Engineer: The target is a transposase family protein from Hyphomicrobiales: MVLVARPKSAVSLCPCCGCQTSRLHSHYLRRLADLPWQGRVVEIRLRARRFRCANPQCSRRIFTERLPATVRPKSRRTTRLGESQLAIGFAVGGEPGSRLSRKLAMPVSGDTLLRMIQPAPLPAFVAPAVVGIDDWAWRRGELWLILGDAA

The starting minibinder, of 69 residues, is: SIEDRTNELDERIPDSEFQRGVELYYENEEISDKVRKFALEKYGIELPEDADEDDMFMFIGEYLEYLEQ

Predicted starting complex, target first:
Amino acid sequence: MVLVARPKSAVSLCPCCGCQTSRLHSHYLRRLADLPWQGRVVEIRLRARRFRCANPQCSRRIFTERLPATVRPKSRRTTRLGESQLAIGFAVGGEPGSRLSRKLAMPVSGDTLLRMIQPAPLPAFVAPAVVGIDDWAWRRGELWLILGDAA
Amino acid sequence: SIEDRTNELDERIPDSEFQRGVELYYENEEISDKVRKFALEKYGIELPEDADEDDMFMFIGEYLEYLEQ
């Protein structure tokens, strides 16, 4: 299942200096794995933005927006998907965790699960609480769901 | 500096090439090493392993233009 989404906020914070800006530079597309919707594997096609930093003393002129509640830098998955997969990996290990994740429509390799749990400080144990997406979660998150055709 | 080059590239790299850079960054595990070698050999710029993703996107775009020459 492919969902198209855009950020809700009209502004962004520069990752270099922390100053707020609304000066849009351009758009680009990111693809993120996310929690399943109605038992189906989900890919979010995020219409992300680049902004111009408003701080004249900052060395960065243009930056890609950060969406810290949605996705960490350099990640191909939403934070919430990563947390659910990590919990599975801690509970049952790499290869069994991979088989379970696939059955839950959250596919991930056993090697990836092992890499996720290996360097992390141990979080408090958290059972996977959420399997699926609803309209309420989209309204309260950082993103508007755009149900238009991505093609 | 890295940021000076990135800022210059931001003025020159078209949006479609930026998009290709983003896609390669996430989908091709080898592209970052190739781009680091390219930046060092072409511009004398050393991109660290923890380089900001904005810099990497720009240098990937530059690398792709270089390959098309």

Where does it sit?

Analyst: Its helices 1, 2 and 4 lie against arginine-rich target strands and loops, with Y28, I62 and T64 offering packing surface. Every structure and binding effect here is computed, not measured. Each variant is compared with the reference, the best design so far.

Engineer: In binder helix 2, D15 forms a salt bridge with target R50, and F18 rests against target Y28 and R50. Assume D15→A/F18→G is introduced. Is binding predicted to drop?

Analyst: Yes, sharply, and the binder cannot be placed reliably. Stripping both charge and aromatic surface probably removes an anchor, and glycine may also loosen the helix.

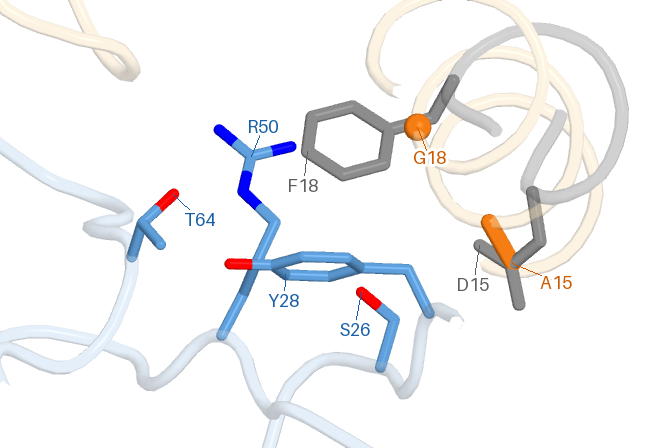
D15→A/F18→G is shown with old side chains gray, new ones orange, and target S26, Y28, R50 and T64 blue. These views use one predicted model apiece and draw its polar contacts as dashes; some don't hold up in repeat predictions, and the text doesn't count them.

Engineer: Binder N7, in helix 1, hydrogen-bonds to the target backbone at S59 and R61. Binder D54, in helix 4, engages target F63, T64 and R66. Any predicted binding penalty from N7→W/D54→R?

Analyst: Yes, a penalty. W7 loses the R61 backbone bond. R54 gives up the T64 hydrogen bonds and R66 salt bridge and approaches target R60, which probably repels it.

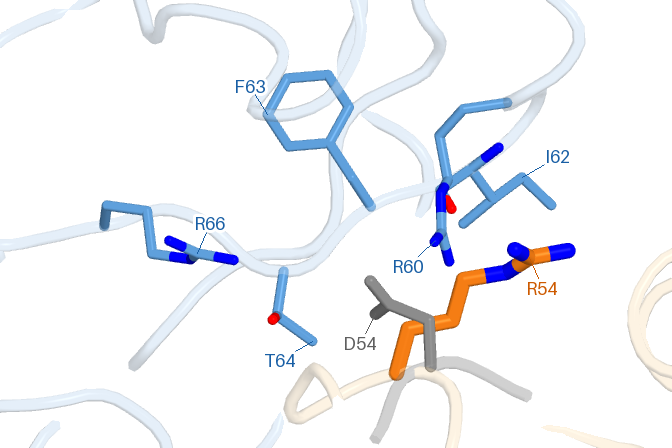
D54→R is shown with target R60, I62, F63, T64 and R66.

Engineer: Binder D10, in helix 1, pairs with target R50 and touches I62. Binder Q19, in helix 2, bonds to target L29's backbone. Would D10→L/Q19→H give me a better predicted binder?

Analyst: No, a worse one. L10 keeps I62 but loses the salt bridge, while H19 switches to target H27's backbone. Either lost polar contact could matter.

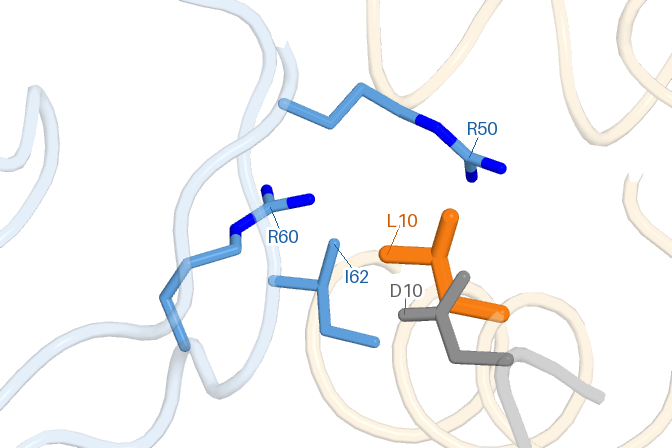
D10→L is shown with target R50, R60 and I62.

Engineer: Take F18→L/D50→E, changing the ring against target Y28 and R50 and a binder loop residue that grazes target K74. Is binding predicted to drop?

Analyst: Yes, steeply, with no dependable placement. Since D50 is peripheral, the likelier cause is that leucine cannot replace the flat aromatic surface.

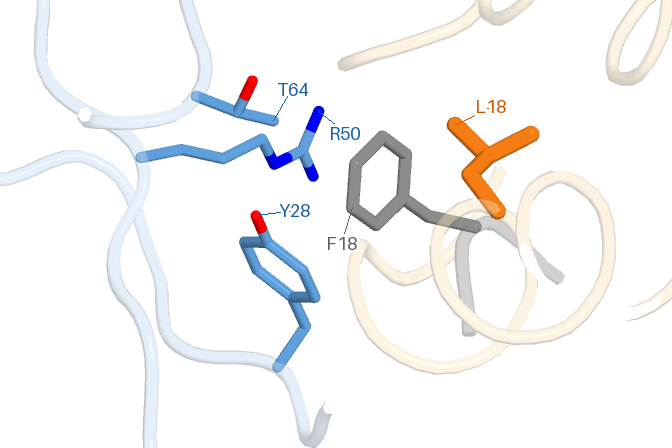
F18→L is overlaid on the reference pose beside target Y28, R50 and T64.

Engineer: Binder Q19 holds target L29, while binder E53, in helix 4, meets target P73 and the K74 backbone. Any predicted penalty from Q19→Y/E53→T?

Analyst: Yes, a penalty. T53 keeps the K74 bond, but Y19 moves to target H27 and Y28, and binder D54 loses its R66 salt bridge. The new packing apparently fails to compensate.

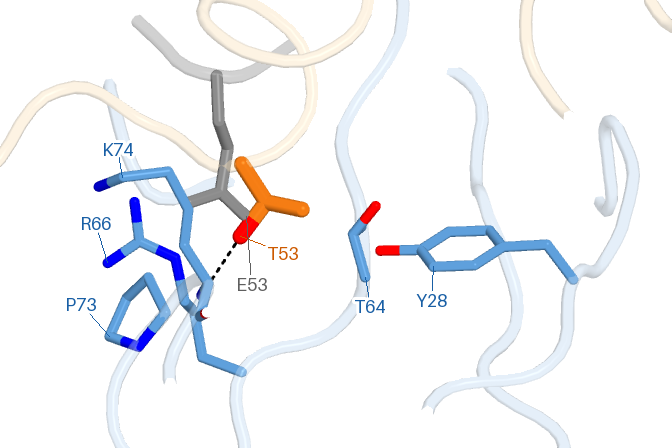
E53→T is shown with target Y28, T64, R66, P73 and K74.

Engineer: Binder E11, in helix 1, pairs with target R61, as D15 does with R50. Should I expect a better binder from E11→M/D15→T?

Analyst: No, a far worse one is predicted, with no trustworthy pose. Removing both acids plausibly leaves those arginines without partners, though neither substitution is isolated.

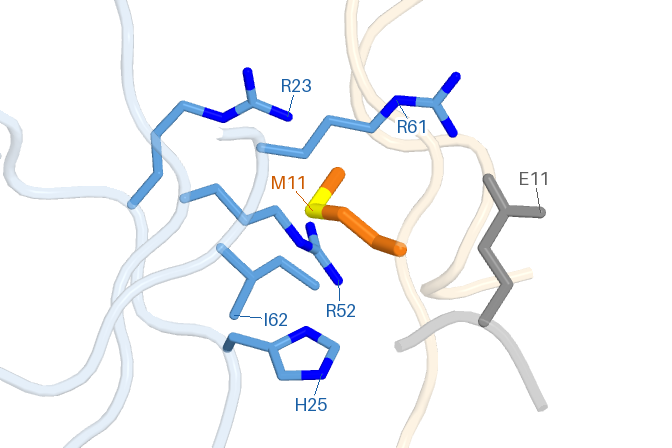
E11→M is overlaid on the reference pose beside target R23, H25, R52, R61 and I62.

Engineer: Binder D10 pairs with target R50, and binder D55, in helix 4, with target R60. Assuming D10→H/D55→V, is binding predicted to drop?

Analyst: No, it's predicted to rise, and this becomes the reference. H10 hydrogen-bonds to target R50 and H25 and still touches I62. V55 only brushes R60, but binder E3 now pairs with it. Both arginines keep polar partners, which may make these acids dispensable.

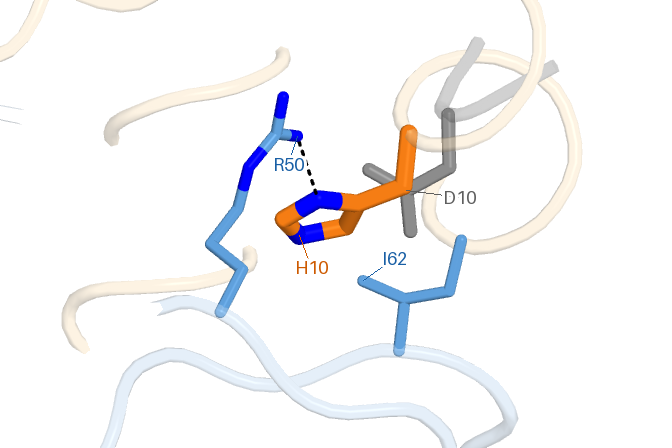
D10→H is shown with target R50 and I62.

Engineer: Binder loop residue I13 skims target R50, and F57, in binder helix 4, leans on target T64. Any predicted penalty from I13→Q/F57→N?

Analyst: Yes, a penalty. Neither new residue keeps a consistent target contact. Losing the ring against T64 may explain it, though replacing hydrophobic residues could also unsettle the binder's fold.

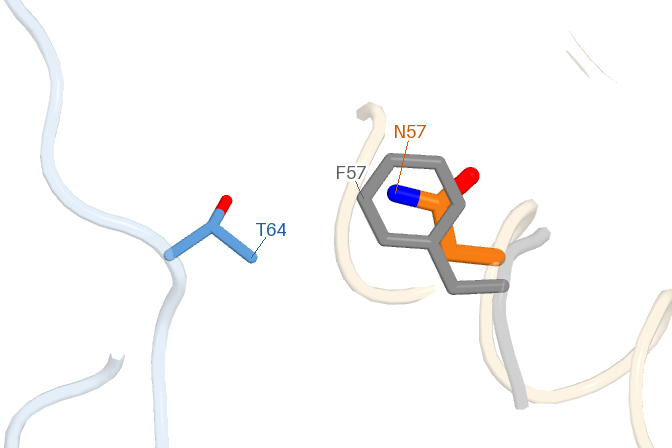
F57→N is shown with target T64.

Engineer: Binder N7 bonds to target S59 and R61, H10 to target H25 and R50, and loop residue D52 pairs with target R60 and R66. Would N7→Q/H10→Y/D52→E improve predicted binding?

Analyst: No, it worsens. E52 keeps its salt bridges, but Q7 loses S59, Y10 retains only I62, and binder E3 lets go of R60. The trouble probably lies in helix 1.

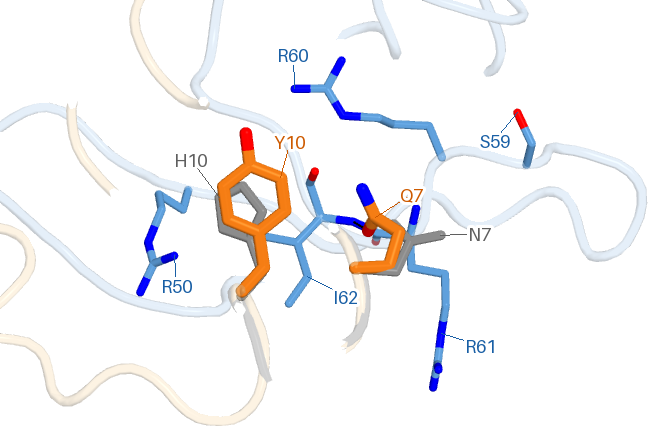
N7→Q/H10→Y is shown with target R50, S59, R60, R61 and I62.

Engineer: In binder helix 2, D15 pairs with target R50 and V22 touches target Y28. Assume D15→N/V22→M. Is binding predicted to drop?

Analyst: No, it's predicted to stay about level, so the reference stands. N15 hydrogen-bonds to target R50, S26 and the H27 backbone, while M22 reaches Y28 and R30. Hydrogen bonds may be able to stand in for the charge.

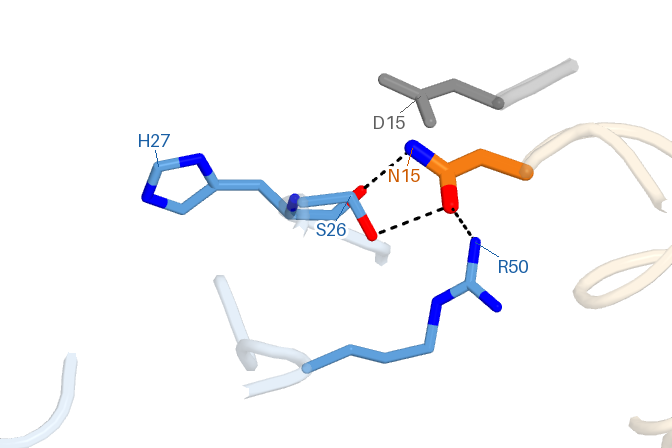
D15→N is shown with target S26, H27 and R50.

Engineer: Binder V22 sits against target Y28, and binder D54 now engages target R60, F63, T64 and R66. Any predicted penalty from V22→E/D54→S?

Analyst: Yes, a penalty. E22 gains a salt bridge to target R76, but binder Y26 loses target R30, and S54 merely touches T64. Serine is probably too short to sustain aspartate's network.

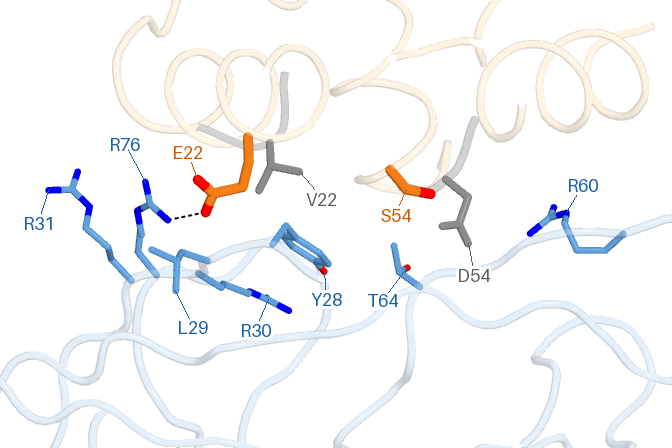
V22→E/D54→S is shown with target Y28, L29, R30, R31, R60, T64 and R76.

Engineer: Binder E23, in helix 2, has no lasting target contact, D54 holds that same network, and F57 touches target T64. Would E23→D/D54→N/F57→Y give a better predicted binder?

Analyst: Yes, a better one, and all three enter the reference. N54 loses the salt bridges but lies against target R60 and F63, bonding to the I62 and T64 backbone. Y57 keeps T64, and D23 grazes target L29. These contacts don't clearly explain the gain.

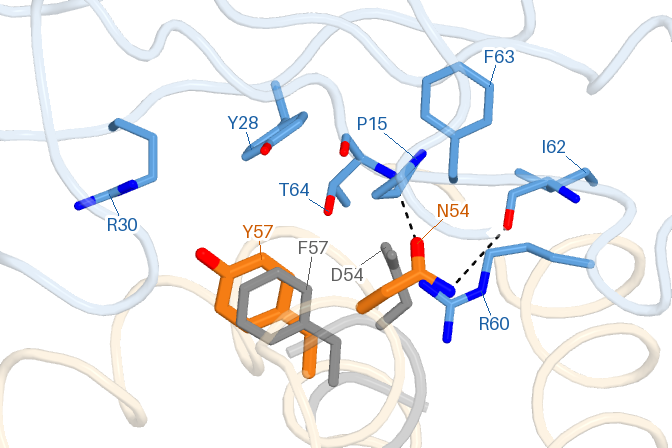
D54→N/F57→Y is shown with target P15, Y28, R30, R60, I62, F63 and T64.

Engineer: Binder F18 now contacts target Y28, R50 and T64, with D23 just reaching L29. Given F18→L/D23→E, is binding predicted to drop?

Analyst: Yes, heavily, and no reliable complex emerges. Earlier references tolerate E23, so suspicion again falls on losing the ring at 18.

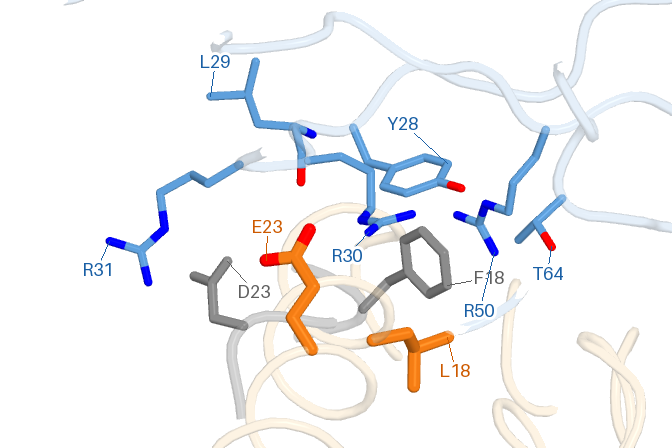
F18→L/D23→E is overlaid on the reference pose beside target Y28, L29, R30, R31, R50 and T64.

Engineer: In binder helix 4, N54 bonds to the backbone of target I62 and T64, while binder E62 makes no regular target contact. Any predicted penalty from N54→D/E62→L?

Analyst: None; it's a predicted bonus, and this becomes the reference. D54 regains salt bridges with target R60 and R66. L62 has no steady target partner either, so the restored charge is the visible explanation, but leucine could help within the binder.

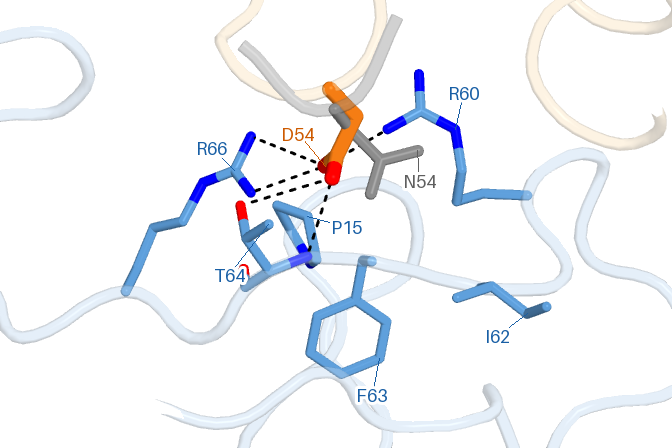
N54→D is shown with target P15, R60, I62, F63, T64 and R66.

Engineer: Binder N7 still bonds to the target backbone at S59 and R61, and D15 pairs with target R50. Should ordering N7→K/D15→H get me a better binder?

Analyst: No, the prediction is far worse. K7 loses those backbone bonds and brings positive charge beside R61. H15 shifts to target H27 and Y28, and binder H10 also loses a hydrogen bond to R50. Weakening both patches together probably explains the large drop.

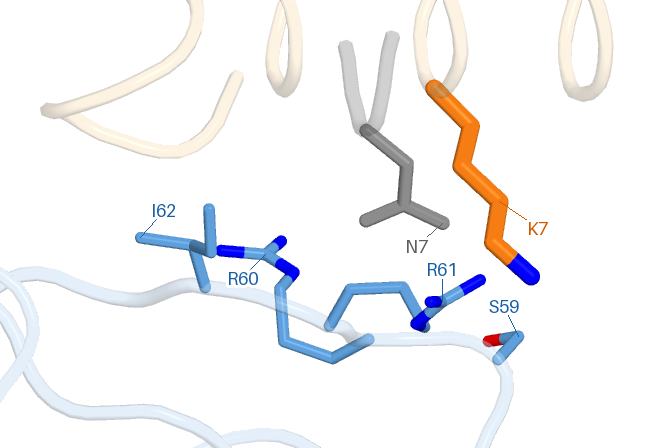
N7→K is shown with target S59, R60, R61 and I62.

Engineer: Binder E11 pairs with target R52 and R61, loop residue A51 bonds through its backbone to target K74, and Y57 touches target T64. Assume E11→T/A51→R/Y57→W. Is binding predicted to drop?

Analyst: Yes, greatly. T11 only skims target I62, R51 has no stable partner, and W57 moves to target Y28 and K74. Lost salt bridges and added positive charge plausibly suit this basic surface poorly.

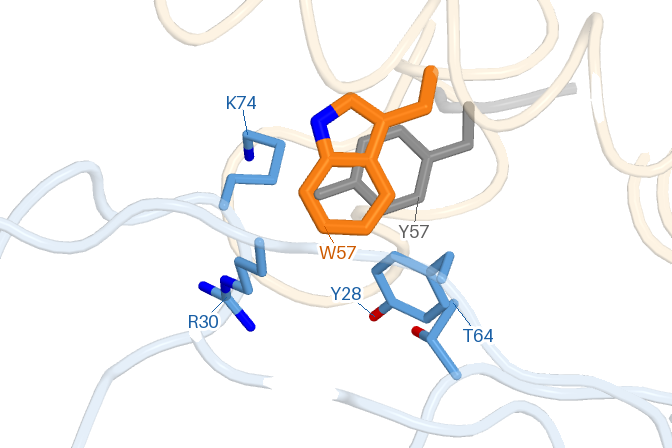
Y57→W is shown with target Y28, R30, T64 and K74.

Engineer: Which design ranks highest overall?

Analyst: The one carrying D10→H/E23→D/D55→V/F57→Y/E62→L, with aspartate restored at 54. It is predicted to bind far better than the start, through a confidently modelled interface: SIEDRTNELHERIPDSEFQRGVDLYYENEEISDKVRKFALEKYGIELPEDADEDVMYMFIGLYLEYLEQ

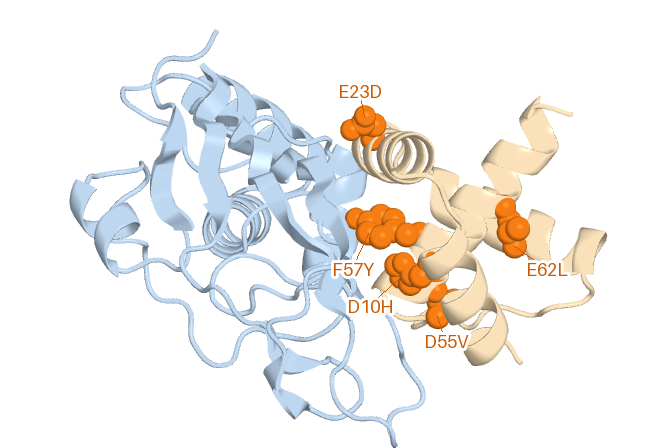
The final complex shows the target in pale blue and the binder in pale orange, with side chains that differ from the start as orange spheres.

Engineer: What does this target want from a binder?

Analyst: The predictions favor well-placed acids and hydrogen-bonding groups around an aromatic anchor, although grouped substitutions make each preference an inference. On the binder, that means phenylalanine at 18 against target Y28 and R50, aspartate or asparagine at 15 and histidine at 10 for R50, and glutamate at 11 for R52 and R61. The amides of binder N7 and Q19 suit the exposed target backbone.

In helix 4, position 54 favors aspartate for target R60, T64 and R66, with asparagine workable, and 57 favors tyrosine or phenylalanine against T64. Not every acid is needed, as D10→H/D55→V suggests. The predictions argue against removing the ring at 18, enlarging residue 7, putting aromatic rings at 19, and adding positive charge at 7, 51 or 54, beside the target's own basic residues.